A tyrosine on one of the target's helices stood out at this site, surrounded by light-chain residues and reached at its backbone by the heavy chain. The target was a peptide maturation system acyl carrier-related protein from Dorea, and the binder was an antibody Fv.

Target sequence: MEIEKKLEDIFRYVGIDFGVNEKLRGENLLGIKIGLKARDLLIIYLKIEKMFKIKIPEKAIVNGEFNTYWSILNIIKNEKGIK

Starting design: VH: QVQLQQSDAELVKPGASVKISCKASGYTVTSYLMHWVKQKPEQGLEWIGYITPKDGVAKYNEKFKGKATLTADKSSSTAYMQLNSLTSEDSAVYFCKMQKEDYWGQGTTLTVSS VL: DIVMTQSQKFMSTSLGNRVSVTCKASQNTDGLIAWFQQKPGQSPKTLIYSEFFRNSGVPDRFTGSGSGTDFTLTINNVQSEDLAEYFCQQFFSLPYTFGGGTKLEIK

Here is the predicted structure of the unmutated complex.
């Protein structure tokens, strides 16, 4: 899907190909299996808002929902009204 | 800290093949992309492709399909690039690069001479 | 393919001056670009990623800016150790193309 492809492009920029590594999509982005850093999440956050033309809800960040490929995809879909 | 150690310089004849290695040390995550980059004197940089060492899947610049083959051995934390049917146009310095910043190999000089 | 153009191949300056290295993409990159420094005889080193984020250990005098297709690396208060070639690269679409490079000379 178009949303997933764009999200995969953003992750490739920070060094992870979730199109190839589909088994990692549920892993914590800051966990040892993926090993992204806080700066990477900031890049991903900013690129998501720019490329998808959405605002990520502050509650999603505060509640720790910005932590896996799947949870981020859900945030994007919810903000675009897709389900 | 990650260090990428590439194999030594190569001097080869046209038509031969070469396999350049890039060994990662101090790093246990294999999910990051390993890129390969070509640099000819006075010509800048060209992106060859990347490989995901964990799954062994590669993506290529179309210009280098058939010329380069990317592989990886995750048990030894080593990525490889094989270059086939060498010509003088393949003479260059080749770098491996892990997607994380400041993780570049030292470069491998390939000289193809008749 | 996205063409990354660095129109200035050479730039010459004096210590303490400000210089700007430019890079133009042939189409939108959504800011998925990076800037690299390569000193003579060395491997490239990442300076700036995502348009304007400095990589760890990069001095404050290096700043990135730009939008859409036009990107600038600015070096304030140029120092002798800034003698290098500077490249941009886009990570928006395959193949991940580089700019042609800009060599900075210090008088």
């Amino acid at each position: 899907m178009e949303i997933e492809k764009k999200l995969e492009d953003i992750f490739r920029y920070v060094g992870i190909d979730f199109g190839v590594n589909e088994k990692l999509r549920g892993e914590n982005l800051l966990g040892i299996k993926i090993g992204l850093k806080a700066r990477d999440l900031l890049i991903i956050y900013l690129k998501i808002e720019k490329m998808f033309k959405i605002k990520i809800p502050e509650k999603a960040i505060v509640n720790g929902e910005f932590n896996t490929y799947w949870s981020i995809l859900n945030i994007i879909k919810n903000e675009k009204g897709i389900k | 800290q990650v260090q990428l150690q590439q194999s030594d310089a190569e001097l080869v004849k046209p038509g031969a093949s070469v396999k350049i290695s890039c060994k990662a040390s101090g790093y246990t995550v294999t999910s990051y992309l390993m890129h390969w980059v070509k640099q000819k004197p006075e010509q800048g940089l060209e992106w060859i492709g990347y490989i995901t060492p964990k799954d062994g899947v590669a993506k290529y610049n179309e210009k280098f399909k058939g010329k380069a083959t990317l592989t990886a051995d995750k048990s030894s934390s080593t990525a490889y690039m094989q270059l086939n049917s060498l010509t003088s146009e393949d003479s260059a310095v080749y770098f491996c690069k892990m997607q994380k910043e400041d993780y570049w190999g030292q470069g491998t000089t390939l000289t193809v001479s008749s | 393919d996205i063409v990354m153009t660095q129109s200035q191949k050479f730039m010459s300056t004096s210590l303490g001056n400000r210089v700007s290295v430019t890079c133009k993409a042939s189409q939108n990159t959504d800011g998925l670009i990076a800037w690299f420094q390569q000193k003579p005889g060395q491997s490239p080193k990442t300076l700036i990623y995502s348009e304007f984020f400095r990589n760890s250990g990069v001095p404050d005098r290096f700043t990135g800016s730009g939008s859409g297709t036009d990107f600038t690396l600015t070096i304030n208060n140029v120092q002798s150790e800034d003698l290098a070639e500077y490249f941009c690269q886009q990570f928006f679409s395959l193949p991940y193309t580089f700019g042609g490079g800009t060599k900075l000379e210090i008088k």

Numbering is sequential along each chain, and residues not marked heavy or light belong to the target. At the start, the light chain met that tyrosine, Y13, and the helical surface from R39 to M51, while the heavy chain mostly covered the loops around G15 and G35. All structures, and all judgments of whether binding rose, fell or held, were computed rather than measured.

## Mutant 1

Heavy Y50Q with heavy T52I left predicted affinity far below that of the starting design. Heavy Y50 had lain against R12 and hydrogen-bonded to D17, while heavy T52 had only grazed D17, V20 and N21. The mutant could not be placed reliably, so losing the tyrosine's contacts was only a possible cause.

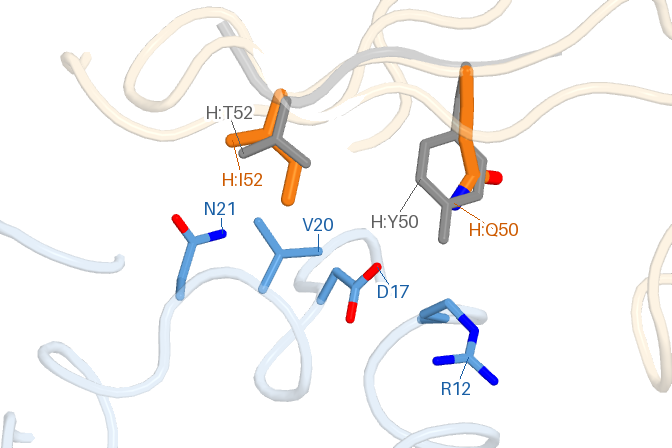
Heavy Y50Q and T52I are laid onto the parent's pose near R12, D17, V20 and N21, with old side chains gray, new ones orange and target residues blue. The close-ups each come from a single predicted structure, whose polar contacts are dashed; the description keeps to bonds found in a majority of the models.

## Mutant 2

Heavy K54E with light L32M was classed as affinity-enhancing in the prediction. In CDR-H2, a lysine that scarcely reached the target became a glutamate salt-bridged to K23. In CDR-L1, the flexible methionine kept the leucine's contact with Y13 and exchanged K47 for I10 and M51. Either substitution could have helped, and both entered the parent sequence, the best design so far.

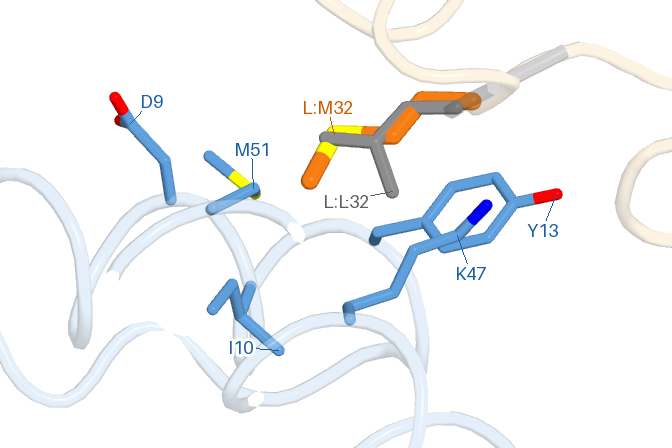
Light L32M is shown with D9, I10, Y13, K47 and M51.

## Mutant 3

As a result of heavy V57G and light D30N, predicted affinity increased. The glycine gave up most of the valine's contact with V20, while heavy T52 gained a hydrogen bond to N21, perhaps because the loop had room to settle. Light N30, like the aspartate, touched M51 and bonded to K47 through its own backbone. Both substitutions were carried forward, their separate contributions unknown.

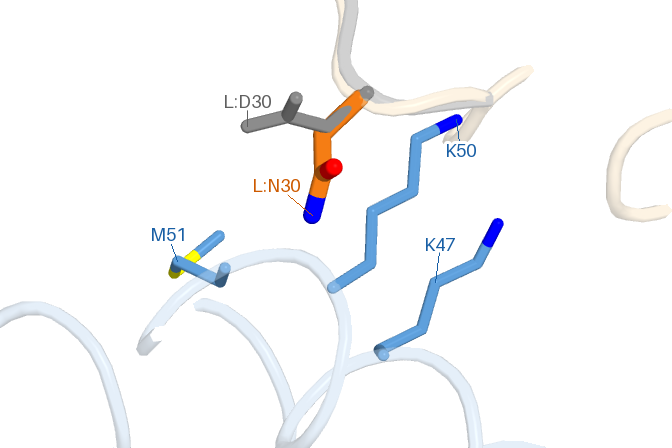
Light D30N is shown with K47, K50 and M51.

## Mutant 4

With heavy T52G and E101Y, modelled affinity was greatly diminished versus the parent sequence. The threonine had touched V20 and bonded to N21, and the CDR-H3 glutamate had formed a salt bridge with K37. Neither replacement made a lasting contact, so both losses plausibly mattered.

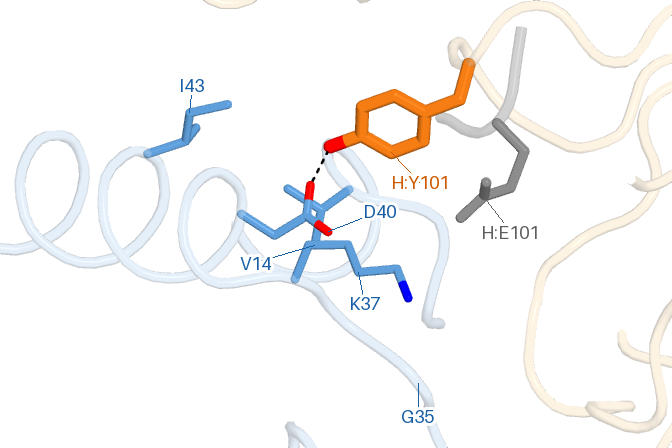
Heavy E101Y is shown with V14, G35, K37, D40 and I43.

## Mutant 5

Heavy G57L with light S50L was predicted to be strongly affinity-lowering. The glycine had sat near V20, and the CDR-L2 serine had nestled against Y13 while hydrogen-bonding to K47. A leucine side chain is bulkier and cannot make that bond, but without a trustworthy model of the complex this explanation remained tentative.

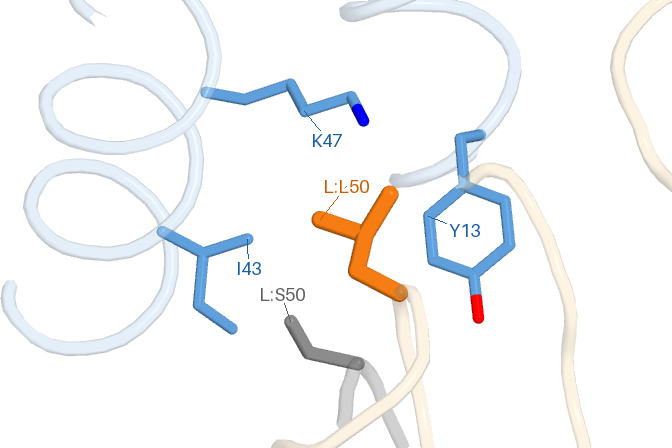
Light S50L is shown with Y13, I43 and K47.

## Mutant 6

Following heavy Y50W and light S50G, computed affinity decreased sharply. The substitutions removed the hydroxyls that had bonded to D17 and K47, respectively, and put a larger ring where tyrosine had met R12. No dependable pose emerged to show which mattered.

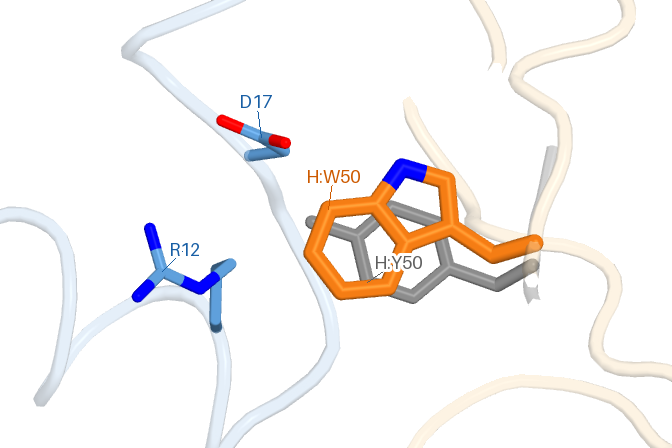
Heavy Y50W is laid onto the parent's pose beside R12 and D17.

## Mutant 7

Heavy G57L with light M32F put predicted affinity far below that of the parent sequence. The leucine reached V20, and the phenylalanine added D9, I10 and M51 to the methionine's contacts with Y13 and K47. However, heavy T52 lost its bond to N21, and heavy K59 approached the similarly charged R12. The extra bulk may have disturbed better interactions than it created.

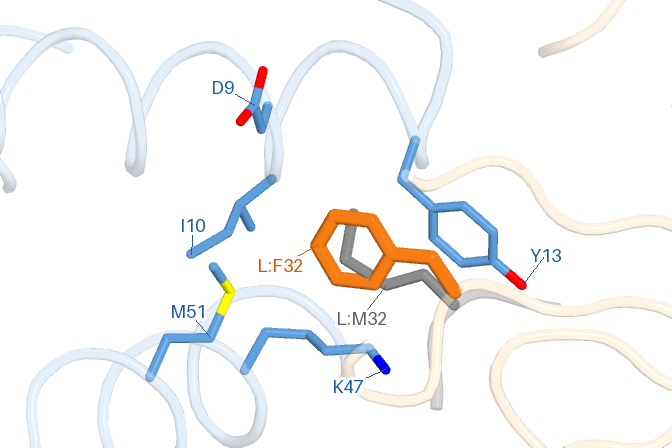
Light M32F is shown with D9, I10, Y13, K47 and M51.

## Mutant 8

Heavy D55S, on its own, was computed to be affinity-enhancing. The CDR-H2 aspartate had merely rested against N21, whereas serine hydrogen-bonded to both N21 and the backbone of V20. A small hydroxyl side chain, able to donate as well as accept hydrogen bonds, apparently suited this loop better than a carboxylate. The substitution joined the parent sequence.

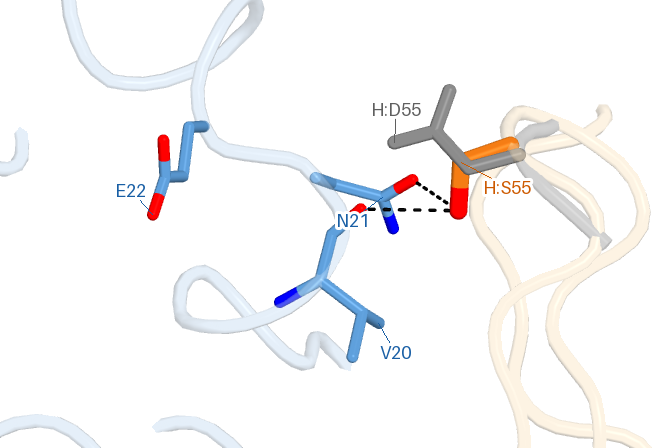
Heavy D55S is shown with V20, N21 and E22.

## Mutant 9

As a result of heavy S31I and light Y49D, predicted affinity decreased. In CDR-H1, isoleucine traded a hydrogen bond to the K33 backbone for packing against I16, L24 and I34. The framework aspartate bonded to Y13 and formed a salt bridge with R39, but lacked the ring that had covered R39 and I43. CDR-H2 also lost hydrogen bonds, so the losses seemingly outweighed the gains.

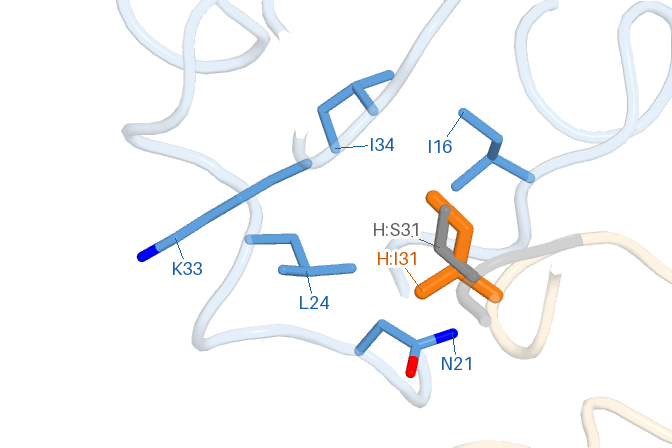
Heavy S31I is shown with I16, N21, L24, K33 and I34.

## Mutant 10

With heavy L33D and light N30S, expected affinity fell far short of the parent sequence's. The serine preserved the asparagine's contacts with K47 and M51. The aspartate made a backbone hydrogen bond with G15 but lost the leucine's packing against G15 and I16. Placing a charge on that nonpolar patch was the likelier cause, though it was not tested alone.

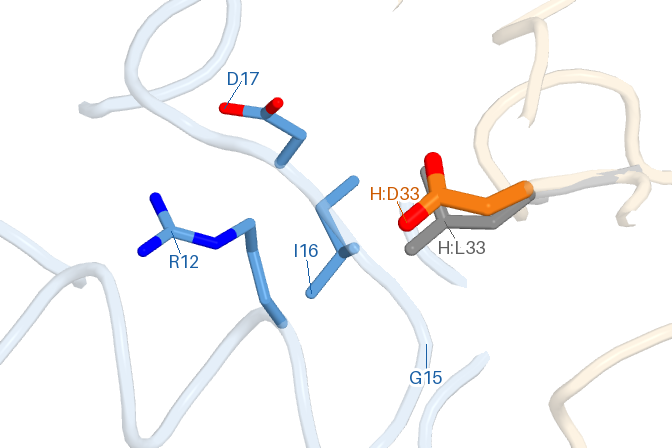
Heavy L33D is shown with R12, G15, I16 and D17.

## Mutant 11

Heavy V29S with heavy K100S was modelled as roughly affinity-preserving. Heavy S29 bonded to the K33 backbone, which the valine had only skimmed, while heavy S100 gave up the lysine's contact with L36. The effects may have cancelled, or both may have been small. The parent sequence stayed unchanged.

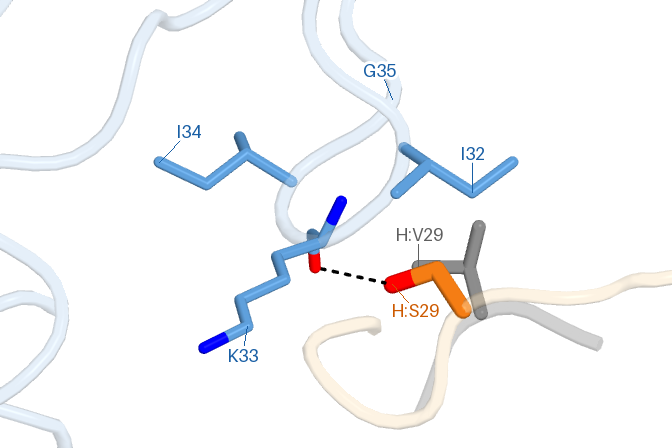
Heavy V29S is shown with I32, K33, I34 and G35.

## Mutant 12

After heavy S31A alone, predicted affinity decreased. Alanine lost the hydrogen bond to the K33 backbone and only brushed its surroundings, although heavy Y32 gained contacts. Isoleucine had lost the same bond, which suggested that the serine's hydroxyl was what counted here.

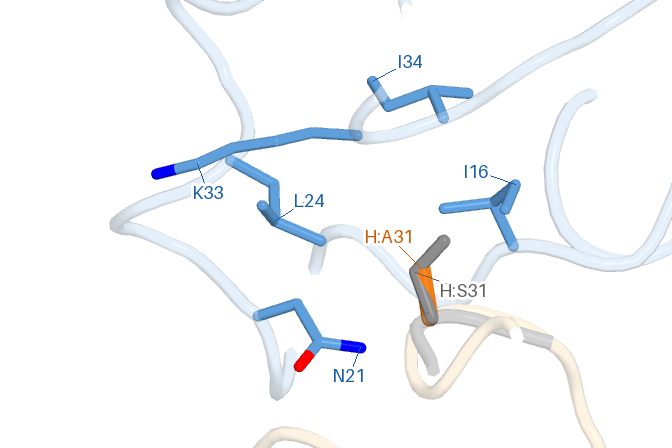
Heavy S31A is shown with I16, N21, L24, K33 and I34.

## Mutant 13

Heavy Y32F diminished computed affinity relative to the parent sequence. The tyrosine had made only glancing contact with G15, whereas phenylalanine packed against G15, I16, G35 and L36, so the contacts did not explain the decline. In the starting design the tyrosine had bonded to the I34 and G35 backbone, hinting at a role for its hydroxyl.

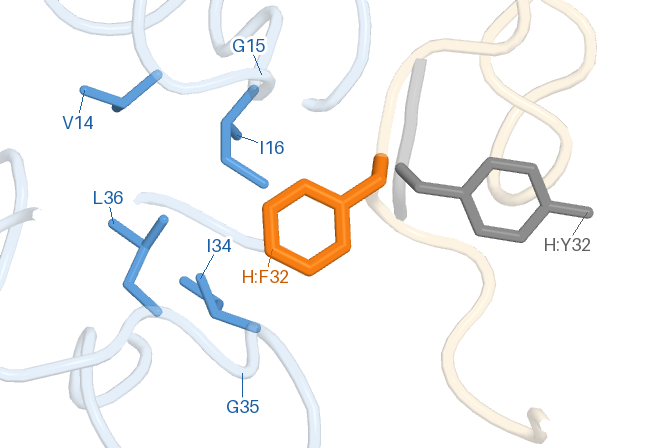
Heavy Y32F is shown with V14, G15, I16, I34, G35 and L36.

## Mutant 14

Light Y49G with light S50N was predicted to be severely affinity-lowering. Glycine abandoned R39 and I43, and asparagine stayed against Y13 but lost the serine's bond to K47. The backbones of light G31 and I33 also released K47 and Y13, respectively, suggesting that the disturbance spread into CDR-L1.

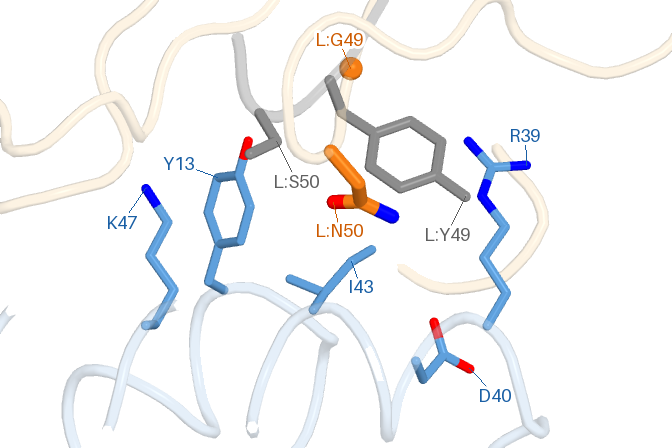
Light Y49G and S50N are shown with Y13, R39, D40, I43 and K47.

## Mutant 15

As a result of heavy T52N and light F92I, modelled affinity dropped steeply. Asparagine, though polar, did not keep the threonine's hydrogen bond to N21, and heavy S55 lost its own. In CDR-L3, isoleucine hardly reached M51, where the phenylalanine had packed. Either change could have been responsible.

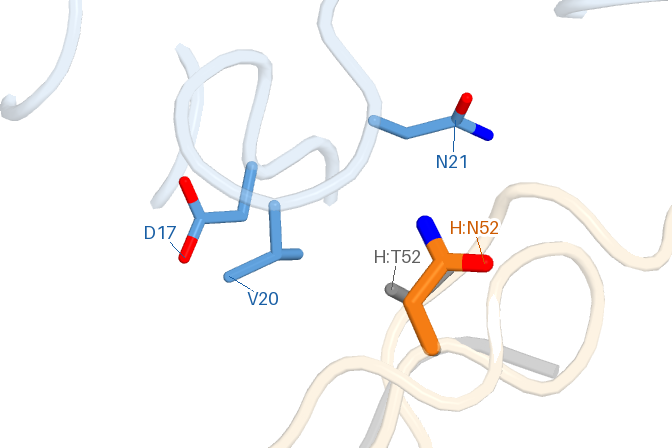
Heavy T52N is shown with D17, V20 and N21.

## What the predictions favored

The best design was mutant 8, with predicted binding far better than at the start. It carried heavy K54E, D55S and V57G, plus light D30N and L32M.

Final design: VH: QVQLQQSDAELVKPGASVKISCKASGYTVTSYLMHWVKQKPEQGLEWIGYITPESGGAKYNEKFKGKATLTADKSSSTAYMQLNSLTSEDSAVYFCKMQKEDYWGQGTTLTVSS VL: DIVMTQSQKFMSTSLGNRVSVTCKASQNTNGMIAWFQQKPGQSPKTLIYSEFFRNSGVPDRFTGSGSGTDFTLTINNVQSEDLAEYFCQQFFSLPYTFGGGTKLEIK

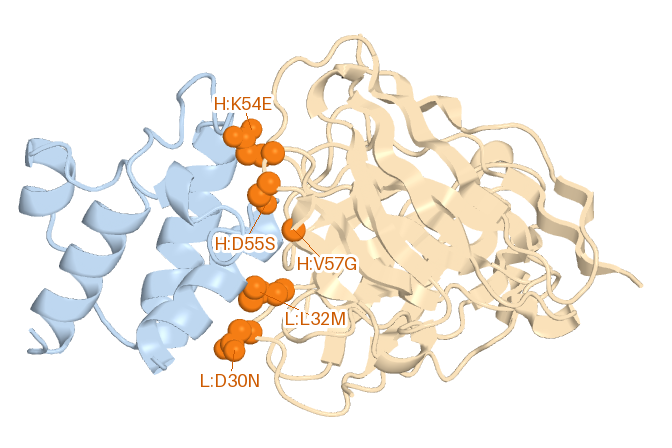
The whole final complex is shown with the target pale blue, the binder pale orange and side chains that differ from the start as orange spheres.

On the helices, the predictions favored a small hydroxyl at light S50 and a flexible nonpolar side chain at light M32, both beside Y13 and K47. Aromatic rings surrounded them, with light F91 on Y13, light Y49 and F53 on R39 and I43, and light F92 on M51. Acidic residues met the target's lysines, light E51 pairing with K47 and K50, and heavy E101 with K37 in a nearby loop.

Along the loops, they favored small hydroxyl side chains at heavy S31, T52 and S55, bonding to N21 or exposed backbone. These accompanied nonpolar heavy L33 over G15 and I16, and tyrosines at heavy positions 32 and 50. Only heavy positions 31, 32 and 55 were tested singly, so the other preferences were less certain.

The predictions argued against removing those hydroxyls and, more tentatively, against charge at heavy 33 or extra bulk at heavy 57, light 32 and light 50. Added packing repeatedly failed to make up for lost hydrogen-bonding groups.